The target was a monooxygenase from Actinomycetes.

Target sequence: MLGNFPSGVAVIAARDEEGPAGFACQSFSSLSLDPPLVLFLVGRASASWPRIARAGAFCATVLGGEQGGLCRAFAVSGADKFAGVAHTPAPVTGSPLLAGGTAWADCVIRAVHTGGDHLIVVGRIEALGTTGDGEPLVFHRGRFRELRAPEGPGSGSARAG

Starting minibinder: SDFSFFADNYSDEIKELLQIEYEIAEKQLEYLEENGEDDSEVTRFFRIVDTSFLSIVRRLFYNS

Backbone model:
Amino acid sequence: MLGNFPSGVAVIAARDEEGPAGFACQSFSSLSLDPPLVLFLVGRASASWPRIARAGAFCATVLGGEQGGLCRAFAVSGADKFAGVAHTPAPVTGSPLLAGGTAWADCVIRAVHTGGDHLIVVGRIEALGTTGDGEPLVFHRGRFRELRAPEGPGSGSARAG
Amino acid sequence: SDFSFFADNYSDEIKELLQIEYEIAEKQLEYLEENGEDDSEVTRFFRIVDTSFLSIVRRLFYNS
């Protein structure tokens, strides 16, 4: 089951006066190491985006390989996305940081650009982290205590996901 | 699979952006493999994100 779920899905979450809001995003990407910037794409018709925009901030939680059910829950429109979903306030913005992910970035929105039927949202990372012993994405050259080293140049073409 | 719908929703402009970001992520992983501290939280974070993004873009464009 989980083998069919693409790794690297992130939930983009924010909080407003109505509570937490967010959506599952396959376009979450790094943009810059210095300054530390990320981006994501969101459809212009997204029900979540107006709430995230109003918050001016978000936390991106990169889902682990076992979180396919969570991903499906966030891909469906509706008010119940956060029902039963463990989260804590992210350290700088207070945006919902979901439990069980492999990494997270606590961000302030810096820019929004248009791209046809989507918006390109740029966030500055204010805090980031990797979560404990959750199942990590594949690494070949390094250890997060139990992680392997990143892959060397001799295996570079094996970056196939 | 329901996940192929992202590729169907993207304009040509967005697809070009995703290809550019794919190339950037490849270069960042190469940089981090050569220069990053393995136990640095910053290095681990960007490695996770870039690896995840490459996997997703491949699935979106190859529909597999």
């Amino acid at each position: 089951m989980l083998g069919n779920f693409p790794s690297g899905v992130a939930v983009i979450a924010a909080r407003d006066e109505e509570g937490p809001a967010g959506f599952a995003c396959q376009s979450f990407s790094s943009l810059s190491l210095d300054p530390p910037l990320v981006l994501f794409l969101v459809g212009r018709a997204s029900a979540s985006w107006p709430r995230i925009a109003r918050a001016g901030a978000f936390c991106a939680t990169v889902l682990g390989g076992e979180q396919g059910g969570l991903c499906r829950a966030f891909a469906v429109s509706g008010a119940d996305k956060f029902a039963g979903v463990a989260h804590t306030p992210a350290p700088v913005t207070g945006s919902p940081l979901l439990a069980g992910g492999t990494a997270w970035a606590d961000c302030v929105i810096r820019a929004v650009h248009t791209g046809g039927d989507h918006l390109i949202v740029v966030g500055r990372i204010e805090a980031l982290g990797t979560t404990g012993d959750g199942e990590p994405l594949v690494f070949h050259r390094g250890r997060f205590r139990e992680l392997r080293a990143p892959e060397g140049p001799g295996s570079g073409s094996a970056r196939a996901g | 699979s329901d996940f192929s719908f992202f590729a169907d929703n993207y304009s040509d402009e967005i697809k070009e952006l995703l290809q550019i970001e794919y190339e950037i992520a490849e270069k960042q992983l190469e940089y981090l493999e050569e220069n990053g501290e393995d136990d640095s939280e910053v290095t681990r974070f960007f490695r996770i994100v870039d690896t995840s993004f490459l996997s997703i873009v491949r699935r979106l464009f190859y529909n597999s």

All structures and outcomes described here came from model predictions, and none was measured in an experiment.

## Variant 1

The starting design received S11->R + F45->I + D50->N + R58->W. Binder F45 had nestled against target A103, W104, A105, I125 and L128, and D50 had hydrogen-bonded to target S30. S11 had only grazed the target, and R58 had no lasting contact.

Predicted binding was much weaker, and the binder could not be placed reliably. Shrinking the well-packed F45 was one plausible cause among the four mutations. The starting sequence remained the working design.

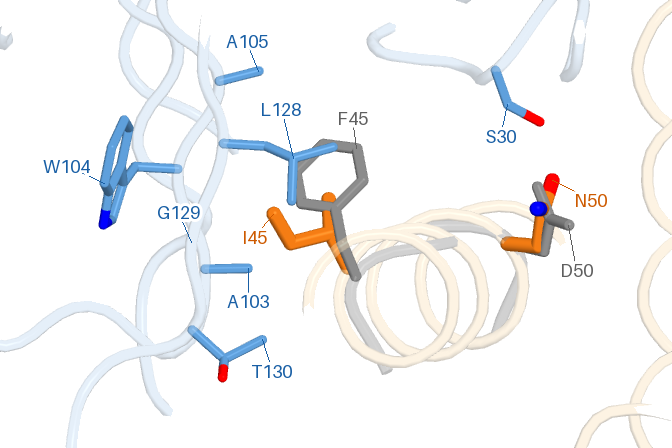
F45->I + D50->N overlaid on the earlier pose near target S30, A103 and W104, with old side chains gray, new ones orange and target residues blue. Throughout, dashed lines are the polar contacts of just the one model drawn; the discussion ignores those that don't recur across predictions.

## Variant 2

N35->H + I56->T changed one residue in each binder helix. N35 had no stable partner, while I56 had rested on target S7, G8 and Q26.

The pair was computed to be favorable and was carried forward. T56 stayed against target Q26 and hydrogen-bonded to the backbone of S7 and G8, whereas H35 remained unengaged. Elsewhere, binder E41 gained a hydrogen bond to target T130, and D50 lost its bond to target S30. Threonine probably suited this loop because it added a hydroxyl for the backbone while retaining a branched shape.

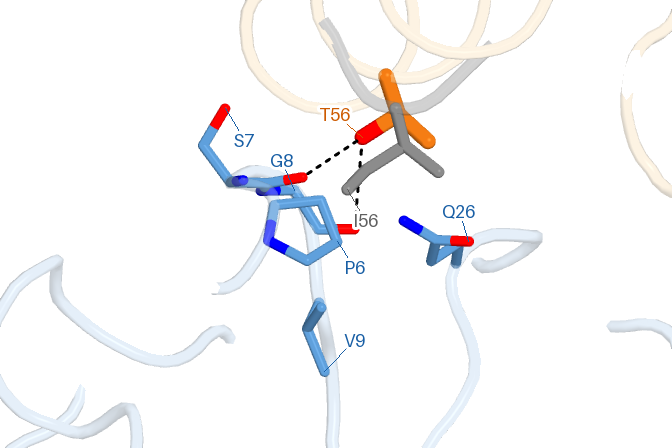
I56->T beside target S7, G8 and Q26.

## Variant 3

E41->T + V42->W + V49->T + R59->K all fell in the second helix. E41 had hydrogen-bonded to target T130, V42 had touched target F144, V49 target F28 and S29, and R59 target P6.

The set was expected to reduce affinity sharply, and no dependable complex emerged. Threonine may have been too short at position 41 or too polar at 49.

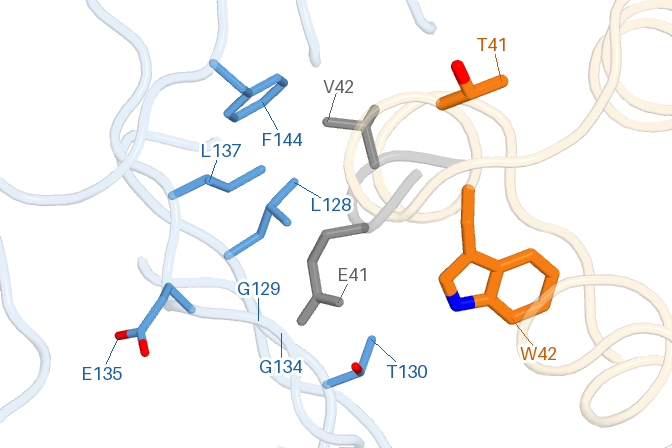
E41->T + V42->W overlaid on the earlier pose near target T130, L137 and F144.

## Variant 4

Next came I48->N + T56->L. Binder I48 had lain against target T102, A103 and T130, and T56 had bonded to the backbone of target S7 and G8.

The predicted effect was strongly negative, leaving the binding mode uncertain. Leucine lacked the hydroxyl for those bonds, and asparagine put an amide in a packing position, so either could have contributed.

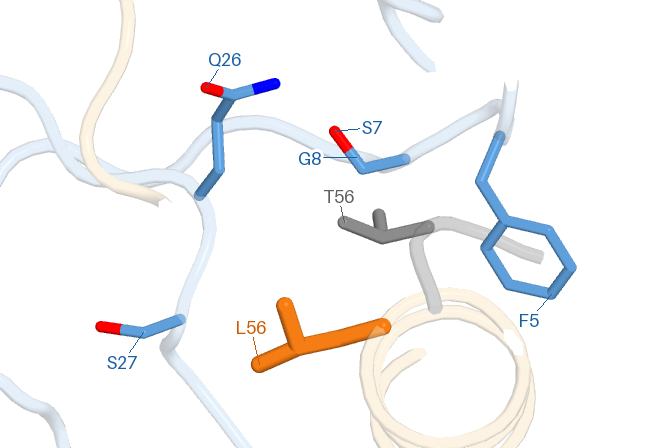
T56->L beside target S7, G8 and Q26.

## Variant 5

I14->E + L17->I altered the first helix, where I14 had contacted target L41, G115 and H118, and L17 had met target I120.

This was expected to be a far weaker binder, and its position on the target was unresolved. A charge next to the nonpolar target L41 seemed the likelier problem, since burying a carboxylate costs it its water.

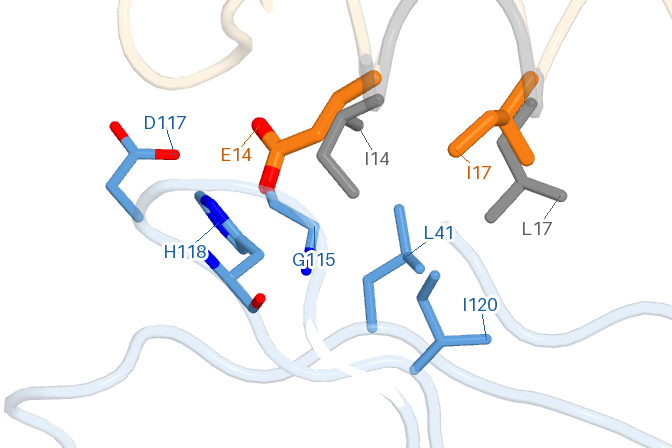
I14->E + L17->I overlaid on the earlier pose near target L41, H118 and I120.

## Variant 6

E41->Q + V49->F replaced the glutamate bonded to target T130 and the valine lying on target F28 and S29.

The combination was computed to be highly unfavorable and gave no trustworthy arrangement. A phenyl ring may have crowded the target surface, or the neutral amide may have accepted hydrogen bonds less well than the carboxylate.

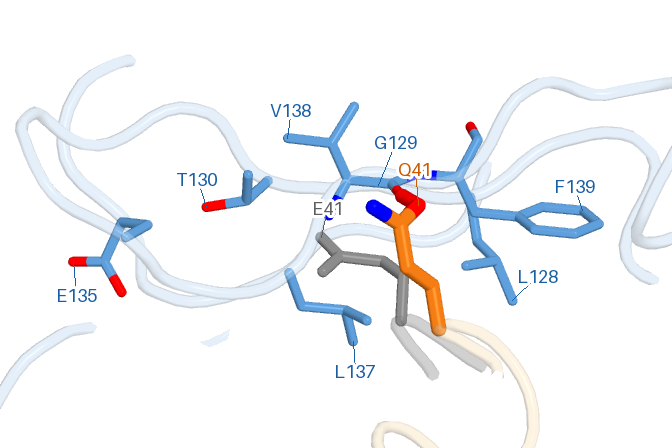
E41->Q beside target L128, T130 and L137.

## Variant 7

In F45->I + S52->N, the original phenylalanine had covered the target patch around A103 and I125, while the serine had just brushed target G8, V9 and V62.

Predicted binding was far weaker, with no clear placement. Isoleucine probably covered less of the patch, although the larger residue at 52 could also have interfered.

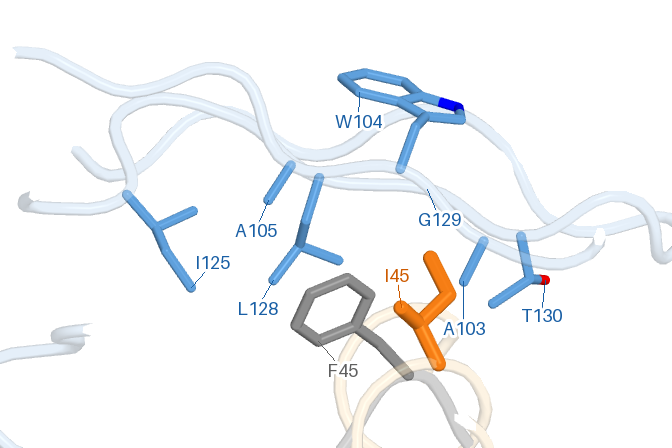
F45->I overlaid on the earlier pose near target A103, W104 and I125.

## Variant 8

I14->H + F45->W + F53->N + L60->Q spanned both helices. I14 had touched target L41 and H118, F45 the target's A103 patch, F53 target S27 and S29, and L60 target Q26.

These mutations were expected to reduce affinity greatly. No reliable complex was available to inspect, but three nonpolar contacts had become polar, and tryptophan may have been too bulky at 45.

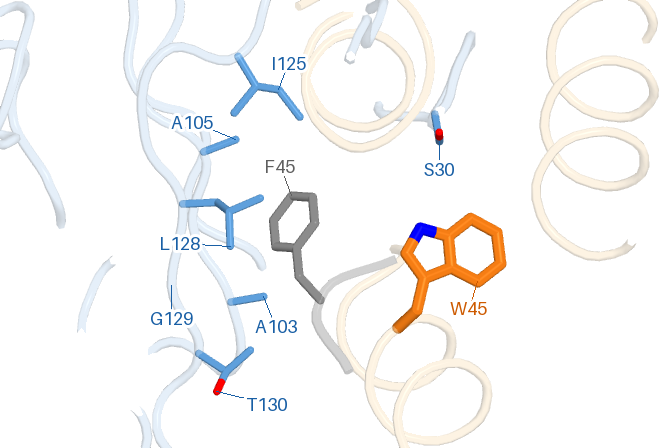
F45->W overlaid on the earlier pose near target A103, I125 and L128.

## Variant 9

F45->I + R59->E removed the ring from the target's A103 patch and reversed the charge of a residue that had leaned on target P6.

The predicted effect was severely negative, and the binder found no convincing position. F45->I had now accompanied large losses with three different sets of partners, which implicated it without isolating it.

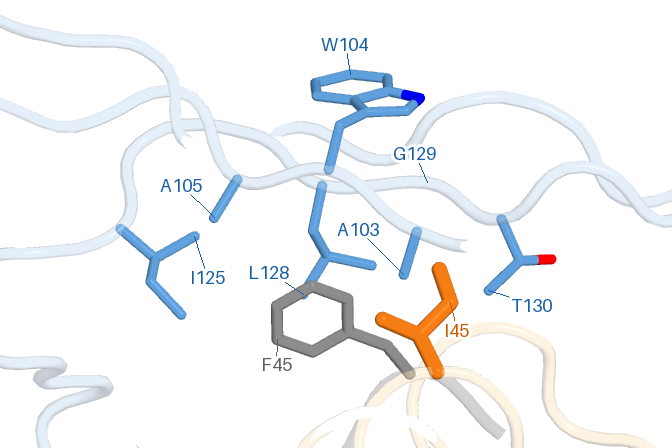
F45->I overlaid on the earlier pose near target W104, A105 and L128.

## Variant 10

L17->V + E21->Q changed successive turns of the first helix. L17 had sat against target I120, and E21 against target L39.

The pair was expected to enhance affinity and joined the working design. Q21 kept its contact with target L39 and hydrogen-bonded to S29 and the backbone of S30, while V17 only skimmed target L41 and I120. Binder S52 also gained a bond to the backbone of target G8. An uncharged amide, able to donate as well as accept, plausibly fitted this partly nonpolar site better.

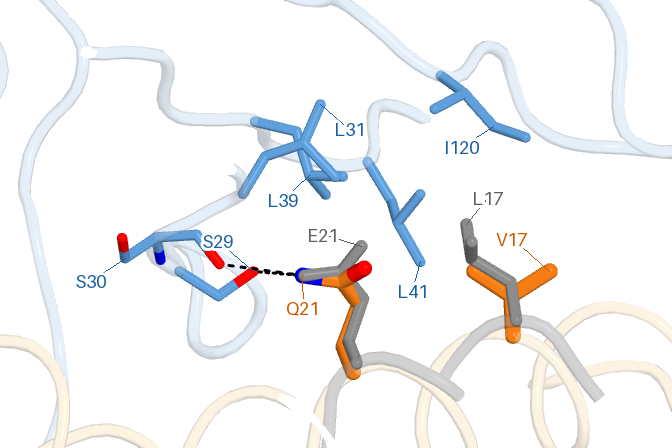
L17->V + E21->Q beside target S29, S30, L39 and I120.

## Variant 11

The mutations were Q21->E + E41->A + F53->N + R59->E. Q21 had bonded to target S29 and S30, and E41 to target T130. F53 had covered target S27 and S29, and R59 had scarcely reached target S7.

A much weaker binder was expected, and its orientation was undetermined. Hydrogen bonding and packing had probably suffered together.

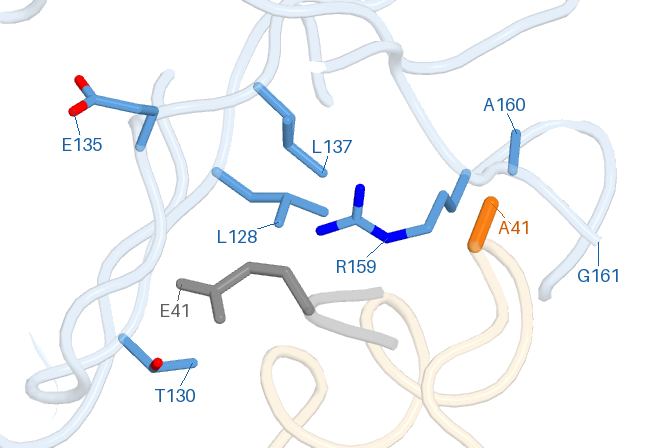
E41->A overlaid on the earlier pose near target L128, T130 and L137.

## Variant 12

Y31->H + F53->H exchanged two rings for smaller, more polar ones. Y31 had rested on target L33, and F53 on target S27 and S29.

The exchange was computed to be very unfavorable, and the binder shifted. H31 hardly reached target L33, H53 retained only target S29, and binder V42 and I48 lost target F144 and T102, respectively. Reduced nonpolar coverage was a likely cause.

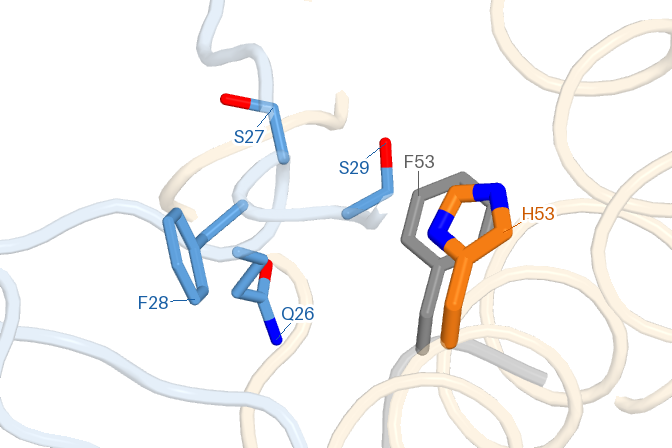
F53->H beside target S27, F28 and S29.

## Variant 13

F3->Y + Y10->L lay in the binder's opening loop, where F3 had touched target A75 and Y10 target H118.

Predicted binding was essentially unchanged, so the working design was kept. Y3 still met target A75, while L10 had no persistent contact, suggesting that the ring at position 10 contributed little.

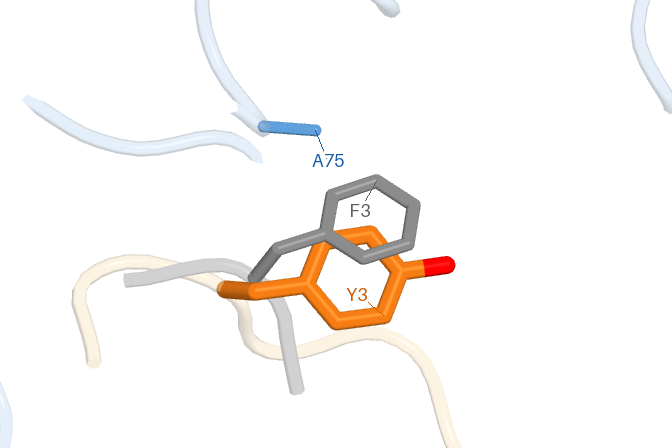
F3->Y beside target A75.

## Variant 14

This variant carried S1->L + D2->F + I48->W + F53->L. S1 had grazed target S77, and D2 had hydrogen-bonded to target S46, A47 and S48 and formed a salt bridge with K81. I48 had contacted target T102, A103 and T130, and F53 target S27 and S29.

The predicted effect was markedly negative, with no credible bound structure. Losing the aspartate's polar contacts, crowding position 48 or reshaping 53 could each have mattered.

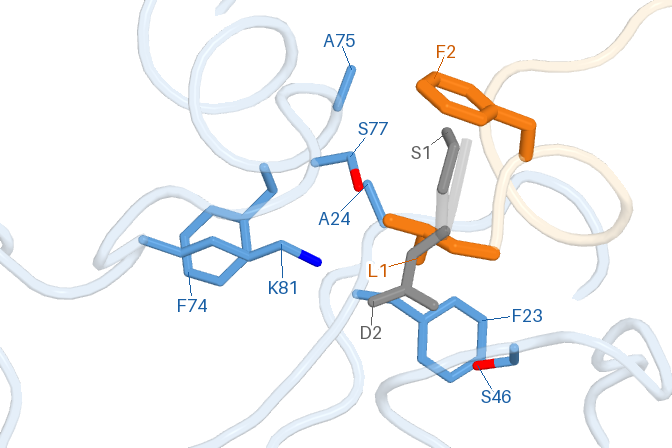
S1->L + D2->F overlaid on the earlier pose near target S46, S77 and K81.

## Variant 15

S4->A + I14->V + S52->T + F53->M came next. S4 had brushed target H118, and I14 had lain on target G115 and H118. S52 had bonded to the backbone of target G8, and F53 had covered target S27 and S29.

Predicted binding was stronger, and this became the working design. A4 made no regular contact, V14 kept target H118, T52 settled against target P6 and G8, and M53 held target S27 and S29. Binder V17 gained packing with target L41 and V49 with target S30, while Q21 moved its backbone bond from target S30 to S27. Flexible methionine and threonine's extra methyl may have allowed a closer fit, though no mutation could be credited alone.

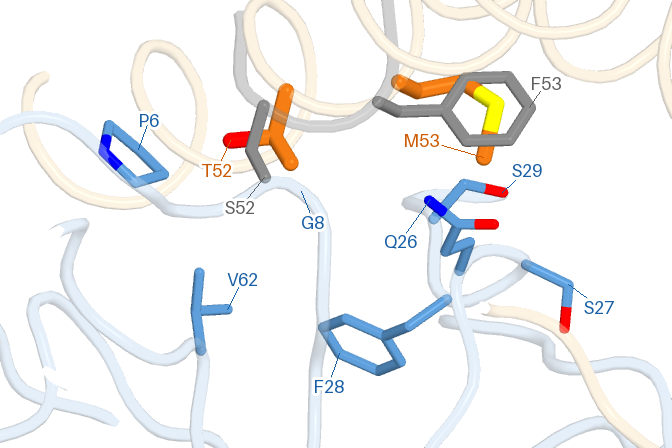
S52->T + F53->M beside target P6, G8, S27 and S29.

## Variant 16

D2->H + M53->S replaced an aspartate that now lay against target F23 and the methionine spanning target S27 and S29.

The pair was expected to reduce affinity. H2 had no stable partner, and S53 only skimmed target F28, S29 and S30. Serine was probably too short to replace methionine's packing.

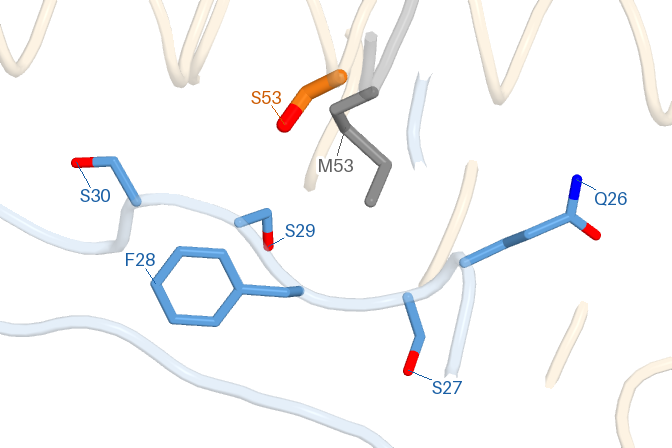
M53->S beside target S27, F28, S29 and S30.

## Variant 17

In A4->D + Q21->M + T51->I + M53->F, neither A4 nor T51 had been steadily engaged. Q21 had bonded to target S27 and S29, the residues that binder M53 also touched.

The variant was computed to be about neutral and was not adopted. D4 met target F23, hydrogen-bonded to H118 and paired its backbone with A24 and Q26. M21 lay against target L39 and L41, F53 kept the methionine's partners, and I51 stayed free. The new loop contacts and packing may have offset the lost glutamine bonds.

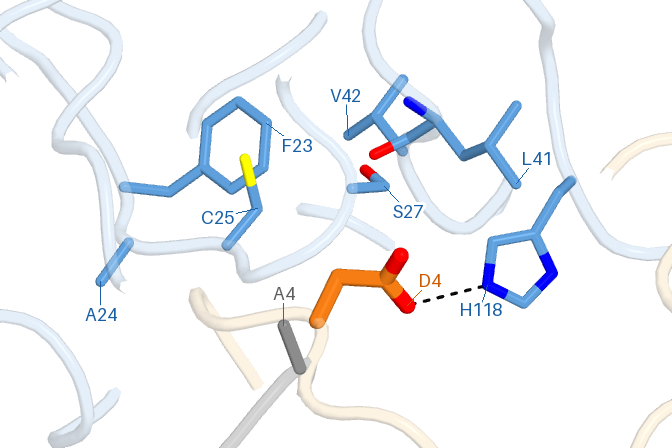
A4->D beside target F23, A24 and H118.

## Variant 18

E41->A + M53->L changed the residue bonded to the side chain and backbone of target T130, along with the one covering target S27 and S29.

This was expected to be a much weaker binder. It shifted on the target, with A41 barely reaching target L128 and L53 retaining only target S29. Losing the glutamate's anchoring bonds may have let the helix slide, and branched leucine may have fitted less well.

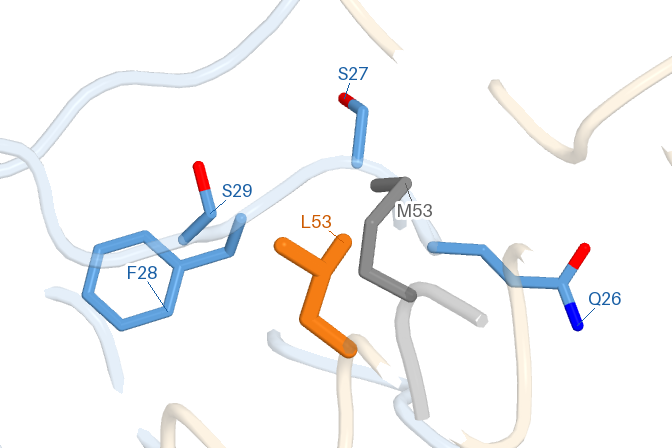
M53->L beside target S27, F28 and S29.

## Variant 19

Q21->R + E41->A + V42->E + M53->F redistributed charge along the interface. Q21 and M53 had both engaged target S27 and S29, E41 had bonded to target T130, and V42 had touched target F144.

The set was computed to be strongly unfavorable. R21 bonded to the backbone of target S30 and lay on L31, a contact that binder I24 lost. A41 and E42 merely grazed target L128, and F53 kept only target S29. The arginine's new contacts apparently could not repay these losses.

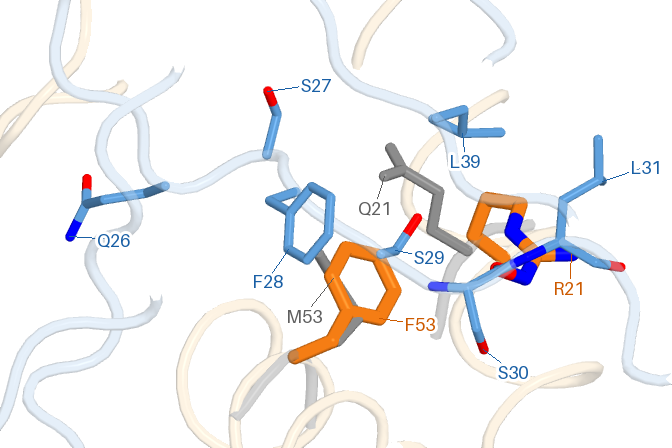
Q21->R + M53->F beside target S29, S30 and L31.

## The final design

Variant 15 was the best overall, and its predicted binding was much stronger than that of the start. It carried S4->A + I14->V + L17->V + E21->Q + N35->H + S52->T + F53->M + I56->T.

Final sequence: SDFAFFADNYSDEVKEVLQIQYEIAEKQLEYLEEHGEDDSEVTRFFRIVDTTMLSTVRRLFYNS

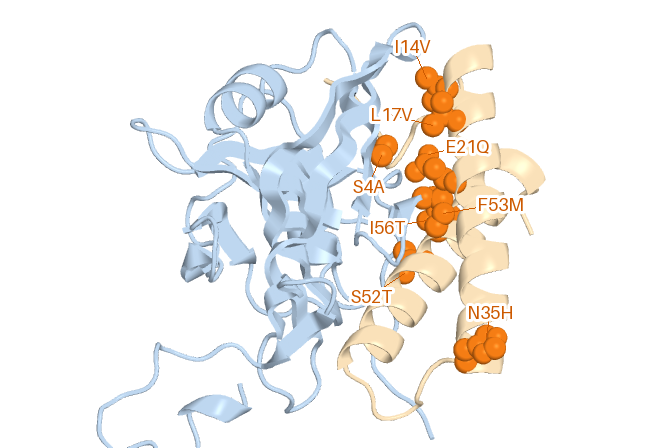
The final complex, with the target pale blue, the binder pale orange and side chains that differ from the start as orange spheres.

On the binder's second helix, the predictions favored phenylalanine at 45 for the target patch of A103, W104, A105, I125 and L128, and glutamate at 41 for hydrogen bonds to target T130. Modest nonpolar residues suited 42, 48 and 49, and methionine or phenylalanine at 53 reached both target S27 and S29. Threonines at 52 and 56 fitted the target loops around G8 and Q26, although the hydrogen bonds of T56 did not persist in the final model.

On the first helix, they favored compact nonpolar residues at 14 and 17, facing target H118, L41 and I120, and an uncharged residue at 21, where glutamine could bond to target S27 and S29. Binder Q28 and Y31 completed the contacts at target S30 and L33.

The predictions argued against replacing F45 or E41, adding bulk at 42, 48 or 49, and placing polar residues at 14, 48 or 53. Because every variant combined mutations, each of these preferences remained an inference.